# Reviewing a minibinder against a Chryseobacterium YD repeat-containing protein

The starting design is an 84-residue helical minibinder lying across strands and loops of a YD repeat-containing protein from Chryseobacterium, possibly a single domain of it.

Target: MKKLFYFLFVLGIISCSTNSNDMLENQQLSTDLEPNKAFVHYIEFPKLASLQPSWYYTFDYQNGKLVRMTGKFVKSESIWLPDSFYPDSFTTLSYNNNQTEVKYSNDTYPTIVYTMENDKPKKAELYNQFNELITVKNYTYESGKIKVYSKTYTFETYYTYYFDSNNNLIKSEKLEKAGGLDKTLTTTTYSNFDNSKNPFKKLYLLNDNFYEKSLSSNNYRKTNYIIQNLENPQSLPGNGNHEWTYQYDSDGHVKLYHPL

Starting binder: MLSREEKKKALLKELEEIIKESKGKDDDELGWLVYKYLEKNGFDPGVFTPKLYKEIVKNAKDAEDLLDILAKHIPEFREFSDLF

Backbone model:
Amino acid sequence: MKKLFYFLFVLGIISCSTNSNDMLENQQLSTDLEPNKAFVHYIEFPKLASLQPSWYYTFDYQNGKLVRMTGKFVKSESIWLPDSFYPDSFTTLSYNNNQTEVKYSNDTYPTIVYTMENDKPKKAELYNQFNELITVKNYTYESGKIKVYSKTYTFETYYTYYFDSNNNLIKSEKLEKAGGLDKTLTTTTYSNFDNSKNPFKKLYLLNDNFYEKSLSSNNYRKTNYIIQNLENPQSLPGNGNHEWTYQYDSDGHVKLYHPL
Amino acid sequence: MLSREEKKKALLKELEEIIKESKGKDDDELGWLVYKYLEKNGFDPGVFTPKLYKEIVKNAKDAEDLLDILAKHIPEFREFSDLF
């Protein structure tokens, strides 16, 4: 049954539009891919010493929409806390009219309630285990841009995602403020695009990392970022980059899980 | 591999840098630095609750206070706190 539904998705690939609204509308159409498994390192950047072939997510779909991800990766940049993967932890998605609820199997993690409009998020509300609203996100869609405003207490984050005429994500900006003061500006550029359909399109509601991964029409294989400390503009900016490759099947689709 | 004691020392050193950087600045600076520290280490943003924020700003005077406050709210820190 799922293979028949998957074939219906493949039929619509060529109809993708060149603007950000059309790209997001195509996320909800039957043309988007439904990967069943993905190695963690295709979404996250684990420490090199932590790379493991047993670290992979599993995804389940119903009626053309993601309903479950099994597996949880926890990244750490500190030496006292290793990267970890919990294969039995899971995230569920429930769809009711214009709302989508995202719940984690460990109830100490927040529940996300999305308000959807035209099959795109309009607002996200994060509730903690005590049912307290901790974060509100508001999404604005413009030609060639997506803007996301996020507020947690006095911490505000302004995201802007920039798209080219092929609906590929080419740049993002993340402005962070606390107590009304500018703290950090992170600018990320995305490059080395393939010509293949983005396999992450249906995974966009899981979390911010999957959301960003889902935005581009084709797959970028390189990122560069610059982090500016706005409180001390005399300091040298931080920077970094990541570059990787994908494997492709005989249809030219990205393989997110494969024998090593 | 780091022992528990080596992990605790590294953790306390990182928290001490947060406390040091926050000194002489407004109340939001310590909260912001802890929020970023948690994000950098892969903690879900929902663990940074309003109650945790308020306890940090009001009560964290040094790295051990901060550790004890974090451990009260976030299980991964409990193994290193003398309160648990």

Binder helices 1, 2 and 5 surround the target's Trp80. Helix 2 also reaches the target's Phe155, Glu176 and Lys183, while the following loop and helix 3 meet its Tyr109 and Tyr153. All structures and outcomes here are computed, with no experiment behind them. Edited residues are always the binder's.

## 1. Positions 29, 41 and 46

This mutant changes Glu29 to Asp, Asn41 to Arg and Gly46 to Asp. Glu29 pairs with target Lys183, Asn41 hydrogen-bonds to the target's Ser76–Ser78 loop, and Gly46 grazes target Pro110.

If tested, it should come out far behind the starting design. The model cannot place it reliably. Arginine may be too long to reproduce asparagine's hydrogen bonds, though any of the edits could be responsible.

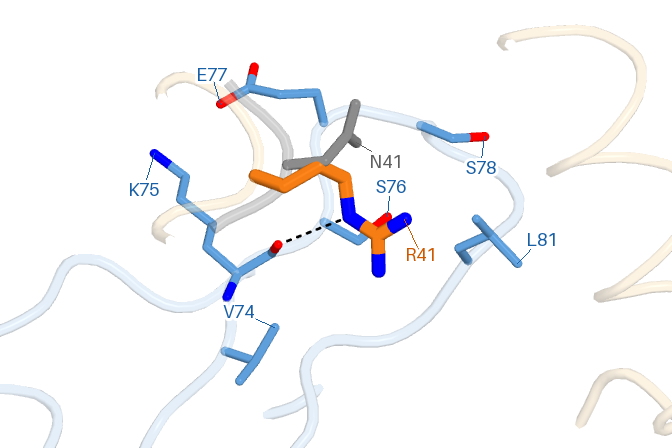
Asn41 to Arg beside target Ser76, Glu77 and Ser78, with the old side chain gray, the new one orange and target residues blue. Dashes in these pictures mark polar contacts in a single prediction; some don't hold up in repeat predictions, and the text doesn't count them.

## 2. Positions 7, 28, 48 and 77

The edits are Lys7 to Asp, Asp28 to Asn, Phe48 to Trp and Phe77 to Tyr. Lys7 and Phe77 rest against target Trp80, Asp28 skims target Gly179, and Phe48 meets target Tyr153 and Phe155.

With these edits, predicted binding weakens. The Trp80 contacts survive, but binder residues 48 and 49 lose their backbone hydrogen bonds to target Tyr153. The larger indole may displace that loop.

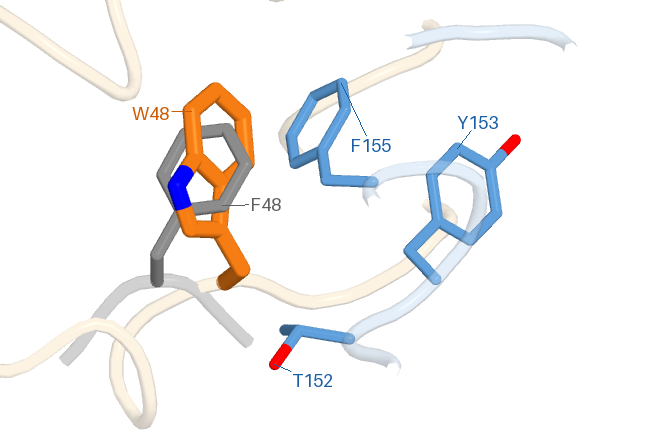
Phe48 to Trp near target Thr152, Tyr153 and Phe155.

## 3. Positions 7, 14 and 50

Here the edits are Lys7 to Leu, Glu14 to Leu and Pro50 to Phe. Lys7 touches target Trp80, Glu14 hydrogen-bonds to target Ser78 and Trp80, and Pro50 sits against target Tyr153.

When they are applied, contact with the target should weaken sharply. No dependable arrangement emerges. Leucine cannot make Glu14's hydrogen bonds, and replacing proline might disturb the start of helix 3.

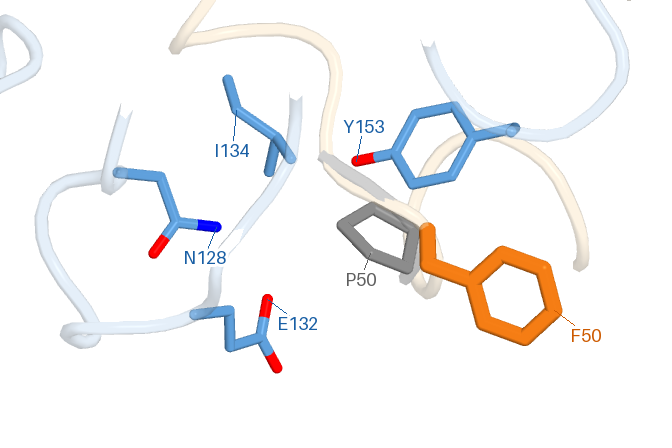
Pro50 to Phe among target Asn128, Ile134 and Tyr153.

## 4. Positions 36, 44 and 77

This mutant takes Lys36 to Tyr, Asp44 to Gly and Phe77 to Ala. The original residues respectively pair with target Glu176, lie against target Tyr109 and Pro110, and touch target Trp80.

The variant is predicted to bind much worse, and its position on the target is uncertain. Removing a charge partner, loosening a loop and deleting a ring beside Trp80 could each contribute.

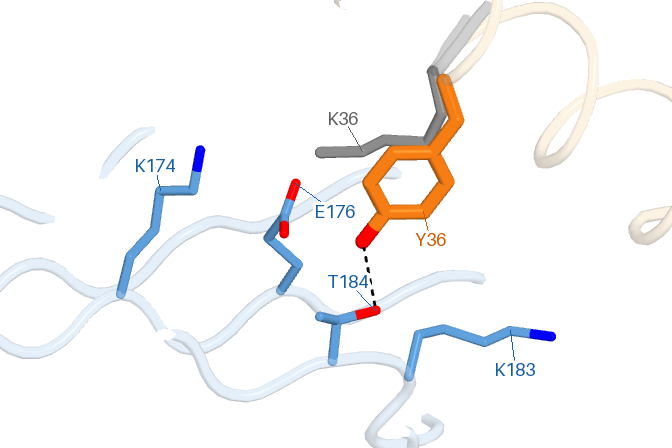
Lys36 to Tyr near target Lys174, Glu176 and Lys183.

## 5. Positions 31, 40, 44 and 53

The edits are Gly31 to Ala, Lys40 to Arg, Asp44 to Thr and Tyr53 to Phe. Gly31 just reaches target Phe155, which Tyr53 also touches. Lys40 meets target Glu77, and Asp44 meets target Tyr109 and Pro110.

If tested, this mutant should come out far ahead of the starting design, so it becomes the current lead. Ala31 settles against target Phe155, Phe53 spans target Tyr153 and Phe155, and Thr44 hydrogen-bonds to target Thr108's backbone. Arg40 keeps lysine's contacts, and binder Asp26 gains a salt bridge to target Lys183. Snugger nonpolar packing, helped by alanine's preference for helices, is a plausible explanation, but no edit is isolated.

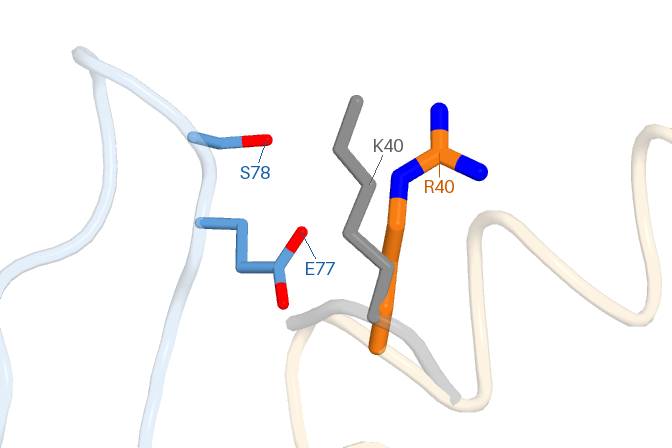
Lys40 to Arg beside target Glu77 and Ser78.

## 6. Positions 7, 53 and 80

This mutant changes Lys7 to Leu, Phe53 to Tyr and Phe80 to Tyr. Lys7 and Phe80 touch target Trp80, while Phe53 lies against target Tyr153 and Phe155.

With these edits, modelled binding weakens greatly. All the replacements keep their partners, so the contacts explain little. The added hydroxyls may be costly to bury in nonpolar surroundings.

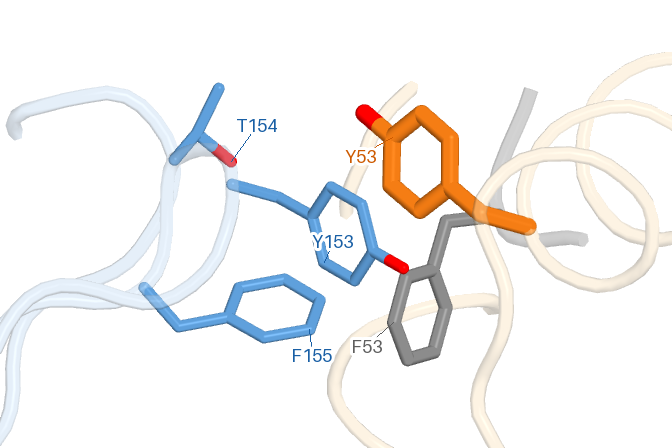
Phe53 to Tyr beside target Tyr153, Thr154 and Phe155.

## 7. Positions 11, 40, 41 and 54

The edits are Leu11 to Phe, Arg40 to Gln, Asn41 to Arg and Lys54 to Gly. Leu11 touches target Trp80, Arg40 and Asn41 hold the loop around target Glu77, and Lys54 leans on target Tyr153.

When they are applied, contact should weaken severely. The model finds no convincing placement. Arg41 is again suspect, although phenylalanine could crowd Trp80 and glycine could loosen helix 3.

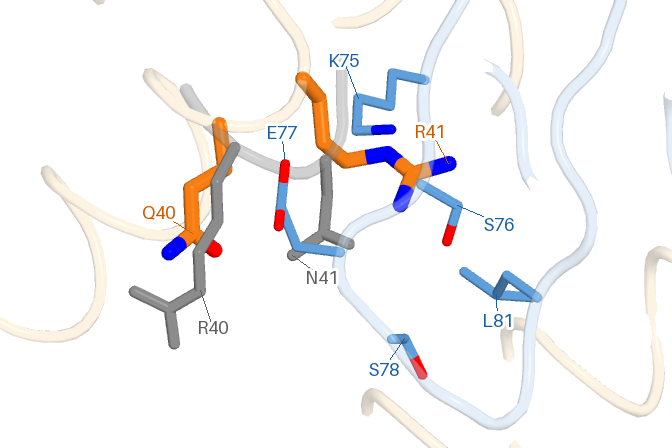
Asn41 to Arg and Arg40 to Gln along target Ser76, Glu77 and Ser78.

## 8. Positions 14, 37, 45 and 46

Here the edits are Glu14 to Lys, Tyr37 to Asn, Pro45 to Asp and Gly46 to Ser. Glu14 and Tyr37 hydrogen-bond to target Trp80. Pro45 rests on target Pro110, which Gly46 only brushes.

This variant is expected to bind far worse. The binder shifts, and Lys14 and Asn37 find no lasting partner. Asp45 hydrogen-bonds to target Thr135 and Ser46 to target Thr108's backbone, but these gains apparently cannot offset the loosened hold on Trp80.

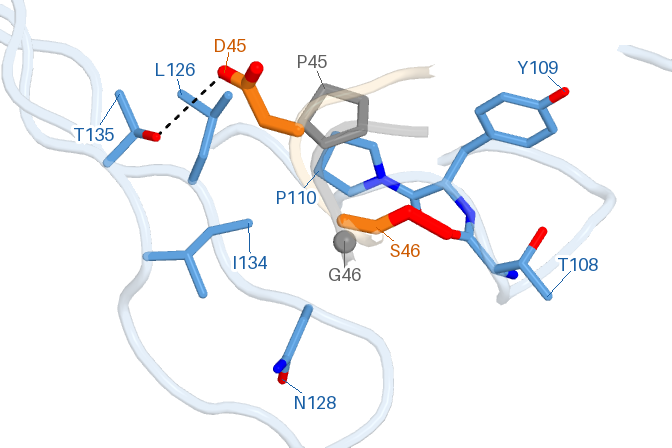
Gly46 to Ser and Pro45 to Asp near target Thr108, Pro110 and Thr135.

## 9. Positions 11, 14 and 31

This mutant takes Leu11 to Ile, Glu14 to Arg and Ala31 to Leu. Leu11 and Glu14 engage target Trp80, and Ala31 touches target Phe155.

If tested, it should fall far behind the current lead. The binder moves: Ile11 disengages, Arg14 pairs with target Glu77, and Leu31 meets target Tyr153. The new salt bridge seems a poor exchange for the Trp80 contacts.

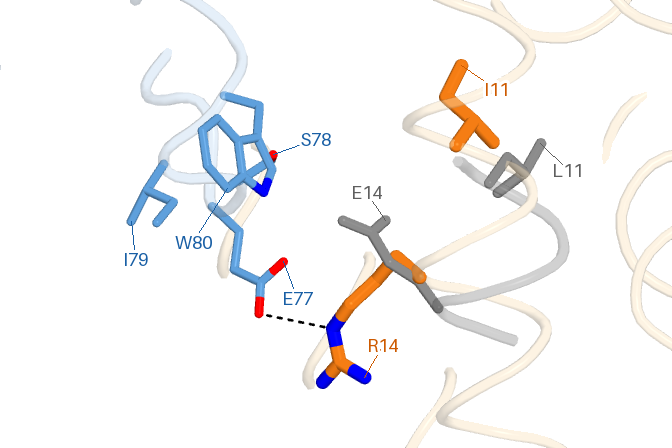
Glu14 to Arg and Leu11 to Ile near target Glu77, Ser78 and Trp80.

## 10. Positions 44, 57 and 73

The edits are Thr44 to Asp, Val57 to Glu and His73 to Tyr. Thr44 touches target Thr108 and Tyr109, while the others have no consistent target partner.

With these edits, predicted binding improves, and this mutant becomes the current lead. Asp44 hydrogen-bonds to target Thr108, and Tyr73 stays out of contact. Glu57 lies against target Tyr153 and hydrogen-bonds to it. Glutamate's longer reach and polar tip may explain the gain, though its effect is not tested separately.

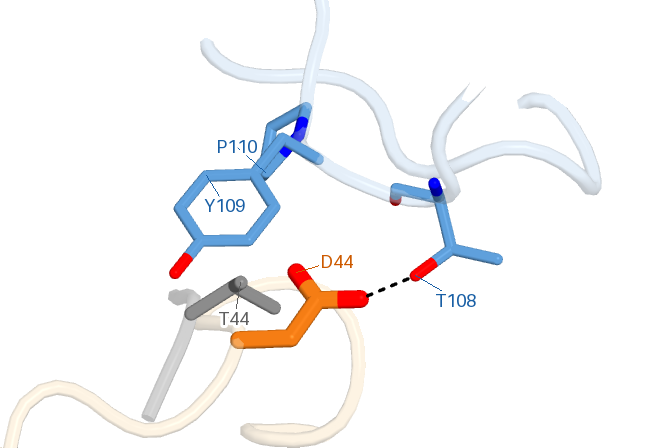
Thr44 to Asp beside target Thr108, Tyr109 and Pro110.

## 11. Positions 14, 40 and 77

This mutant changes Glu14 to Asp, Arg40 to Ile and Phe77 to Met. Glu14 hydrogen-bonds to target Ser78 and Trp80, Arg40 touches target Glu77, and Phe77 touches target Trp80.

When the edits are applied, overall contact should stay about as strong, so the current lead is retained. Asp14 keeps only the Ser78 bond, while Ile40 and Met77 preserve their predecessors' contacts. This suggests that position 40 can do without a charge and position 77 without a ring.

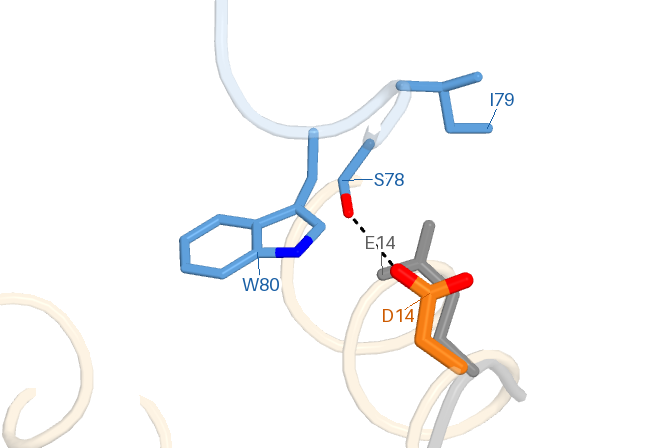
Glu14 to Asp near target Ser78, Ile79 and Trp80.

## 12. Positions 26, 36, 76 and 80

The edits are Asp26 to Val, Lys36 to Arg, Glu76 to Lys and Phe80 to Trp. Asp26 pairs with target Lys183 and Lys36 with target Glu176. Phe80 rests against target Trp80, which Glu76 scarcely reaches.

This variant is predicted to bind much worse. Val26 still touches target Leu181, Lys76 reaches target Leu81, and the new tryptophan meets the target's Trp80. However, the salt bridges from positions 26 and 36 disappear, which probably contributes.

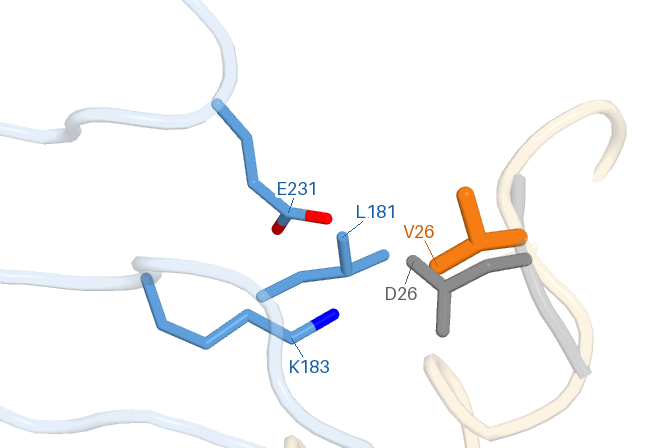
Asp26 to Val near target Leu181, Lys183 and Glu231.

## 13. Positions 7, 28, 29 and 41

Here the edits are Lys7 to Gln, Asp28 to Ala, Glu29 to Asp and Asn41 to Arg. Lys7 touches target Trp80, Asp28 hydrogen-bonds to target Thr154, Glu29 pairs with target Lys183, and Asn41 grips target Ser76 through Ser78.

If tested, this mutant should trail the current lead by a wide margin. The binder repositions, Gln7 moves to target Leu81, and Ala28 loses contact, although Asp29 keeps its salt bridge. Arg41 bonds to the target's Glu77 backbone but neither serine, consistent with this site needing a compact polar group.

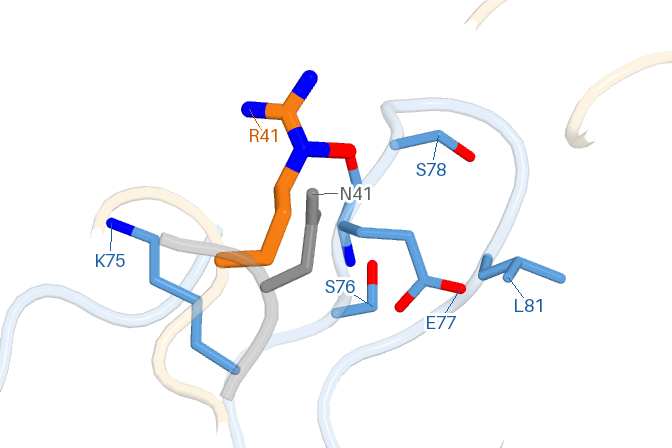
Asn41 to Arg beside target Ser76, Glu77 and Ser78.

## 14. Positions 29, 31 and 40

This mutant takes Glu29 to Asp, Ala31 to Leu and Arg40 to Ala. The original residues meet target Lys183, Phe155 and Glu77, respectively.

With these edits, computed binding weakens sharply. Each replacement keeps its partner, but binder Asp26 loses target Leu181 and Lys183. Leucine's bulk might push this end of helix 2 away, though the contacts do not establish the cause.

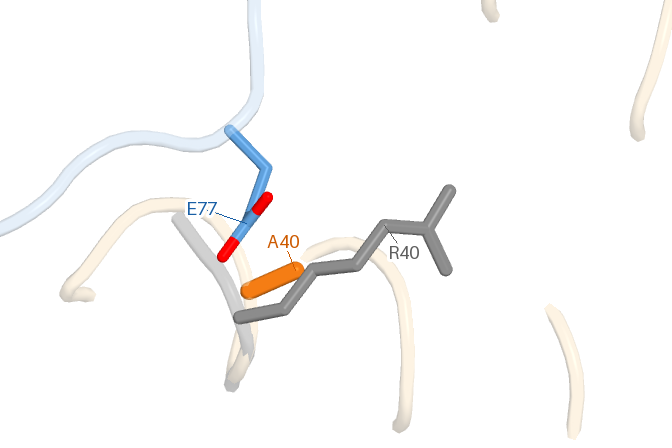
Arg40 to Ala beside target Glu77.

## The resulting design

Mutant 10 is the best overall, with a confidently modelled interface and far better predicted binding than the start. It carries Gly31 to Ala, Lys40 to Arg, Tyr53 to Phe, Val57 to Glu and His73 to Tyr, with Asp44 restored.

Final binder: MLSREEKKKALLKELEEIIKESKGKDDDELAWLVYKYLERNGFDPGVFTPKLFKEIEKNAKDAEDLLDILAKYIPEFREFSDLF

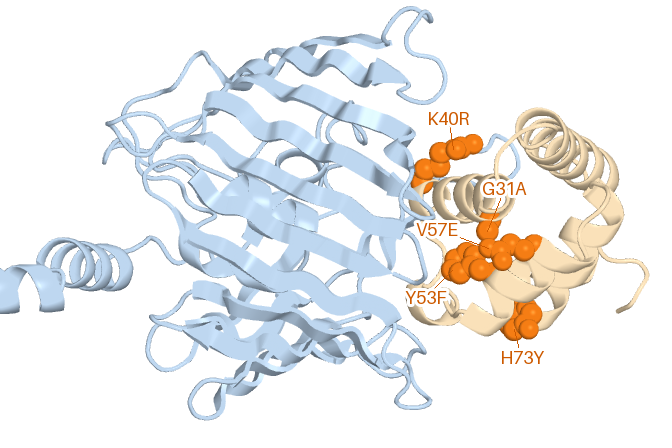
The whole final complex, with the target pale blue, the binder pale orange and side chains that differ from the start as orange spheres.

## What this target wants

Because edits came in groups, preferences at single positions are inferences. The predictions favor enclosing target Trp80 with binder Lys7, Leu11, Phe80 and phenylalanine or methionine at 77. They also favor hydrogen bonds to the same target loop from Tyr37, a compact Asn41 and an acid at 14.

At target Tyr153 and Phe155, they favor a small Ala31 and a nonpolar Phe53 alongside the binder's Trp32 and Tyr35, with Glu57 as a polar partner for Tyr153. Around the edges, the favored pairings are binder Asp26 and Glu29 with target Lys183, binder Lys36 with target Glu176, and binder Asp44 or Thr44 with target Thr108.

Changes to avoid, on the same predicted evidence, are arginine at 41, leucine at 31, aspartate at 29, basic or nonpolar residues at 14, larger rings at 80, and new contacts gained at the expense of the hold on target Trp80.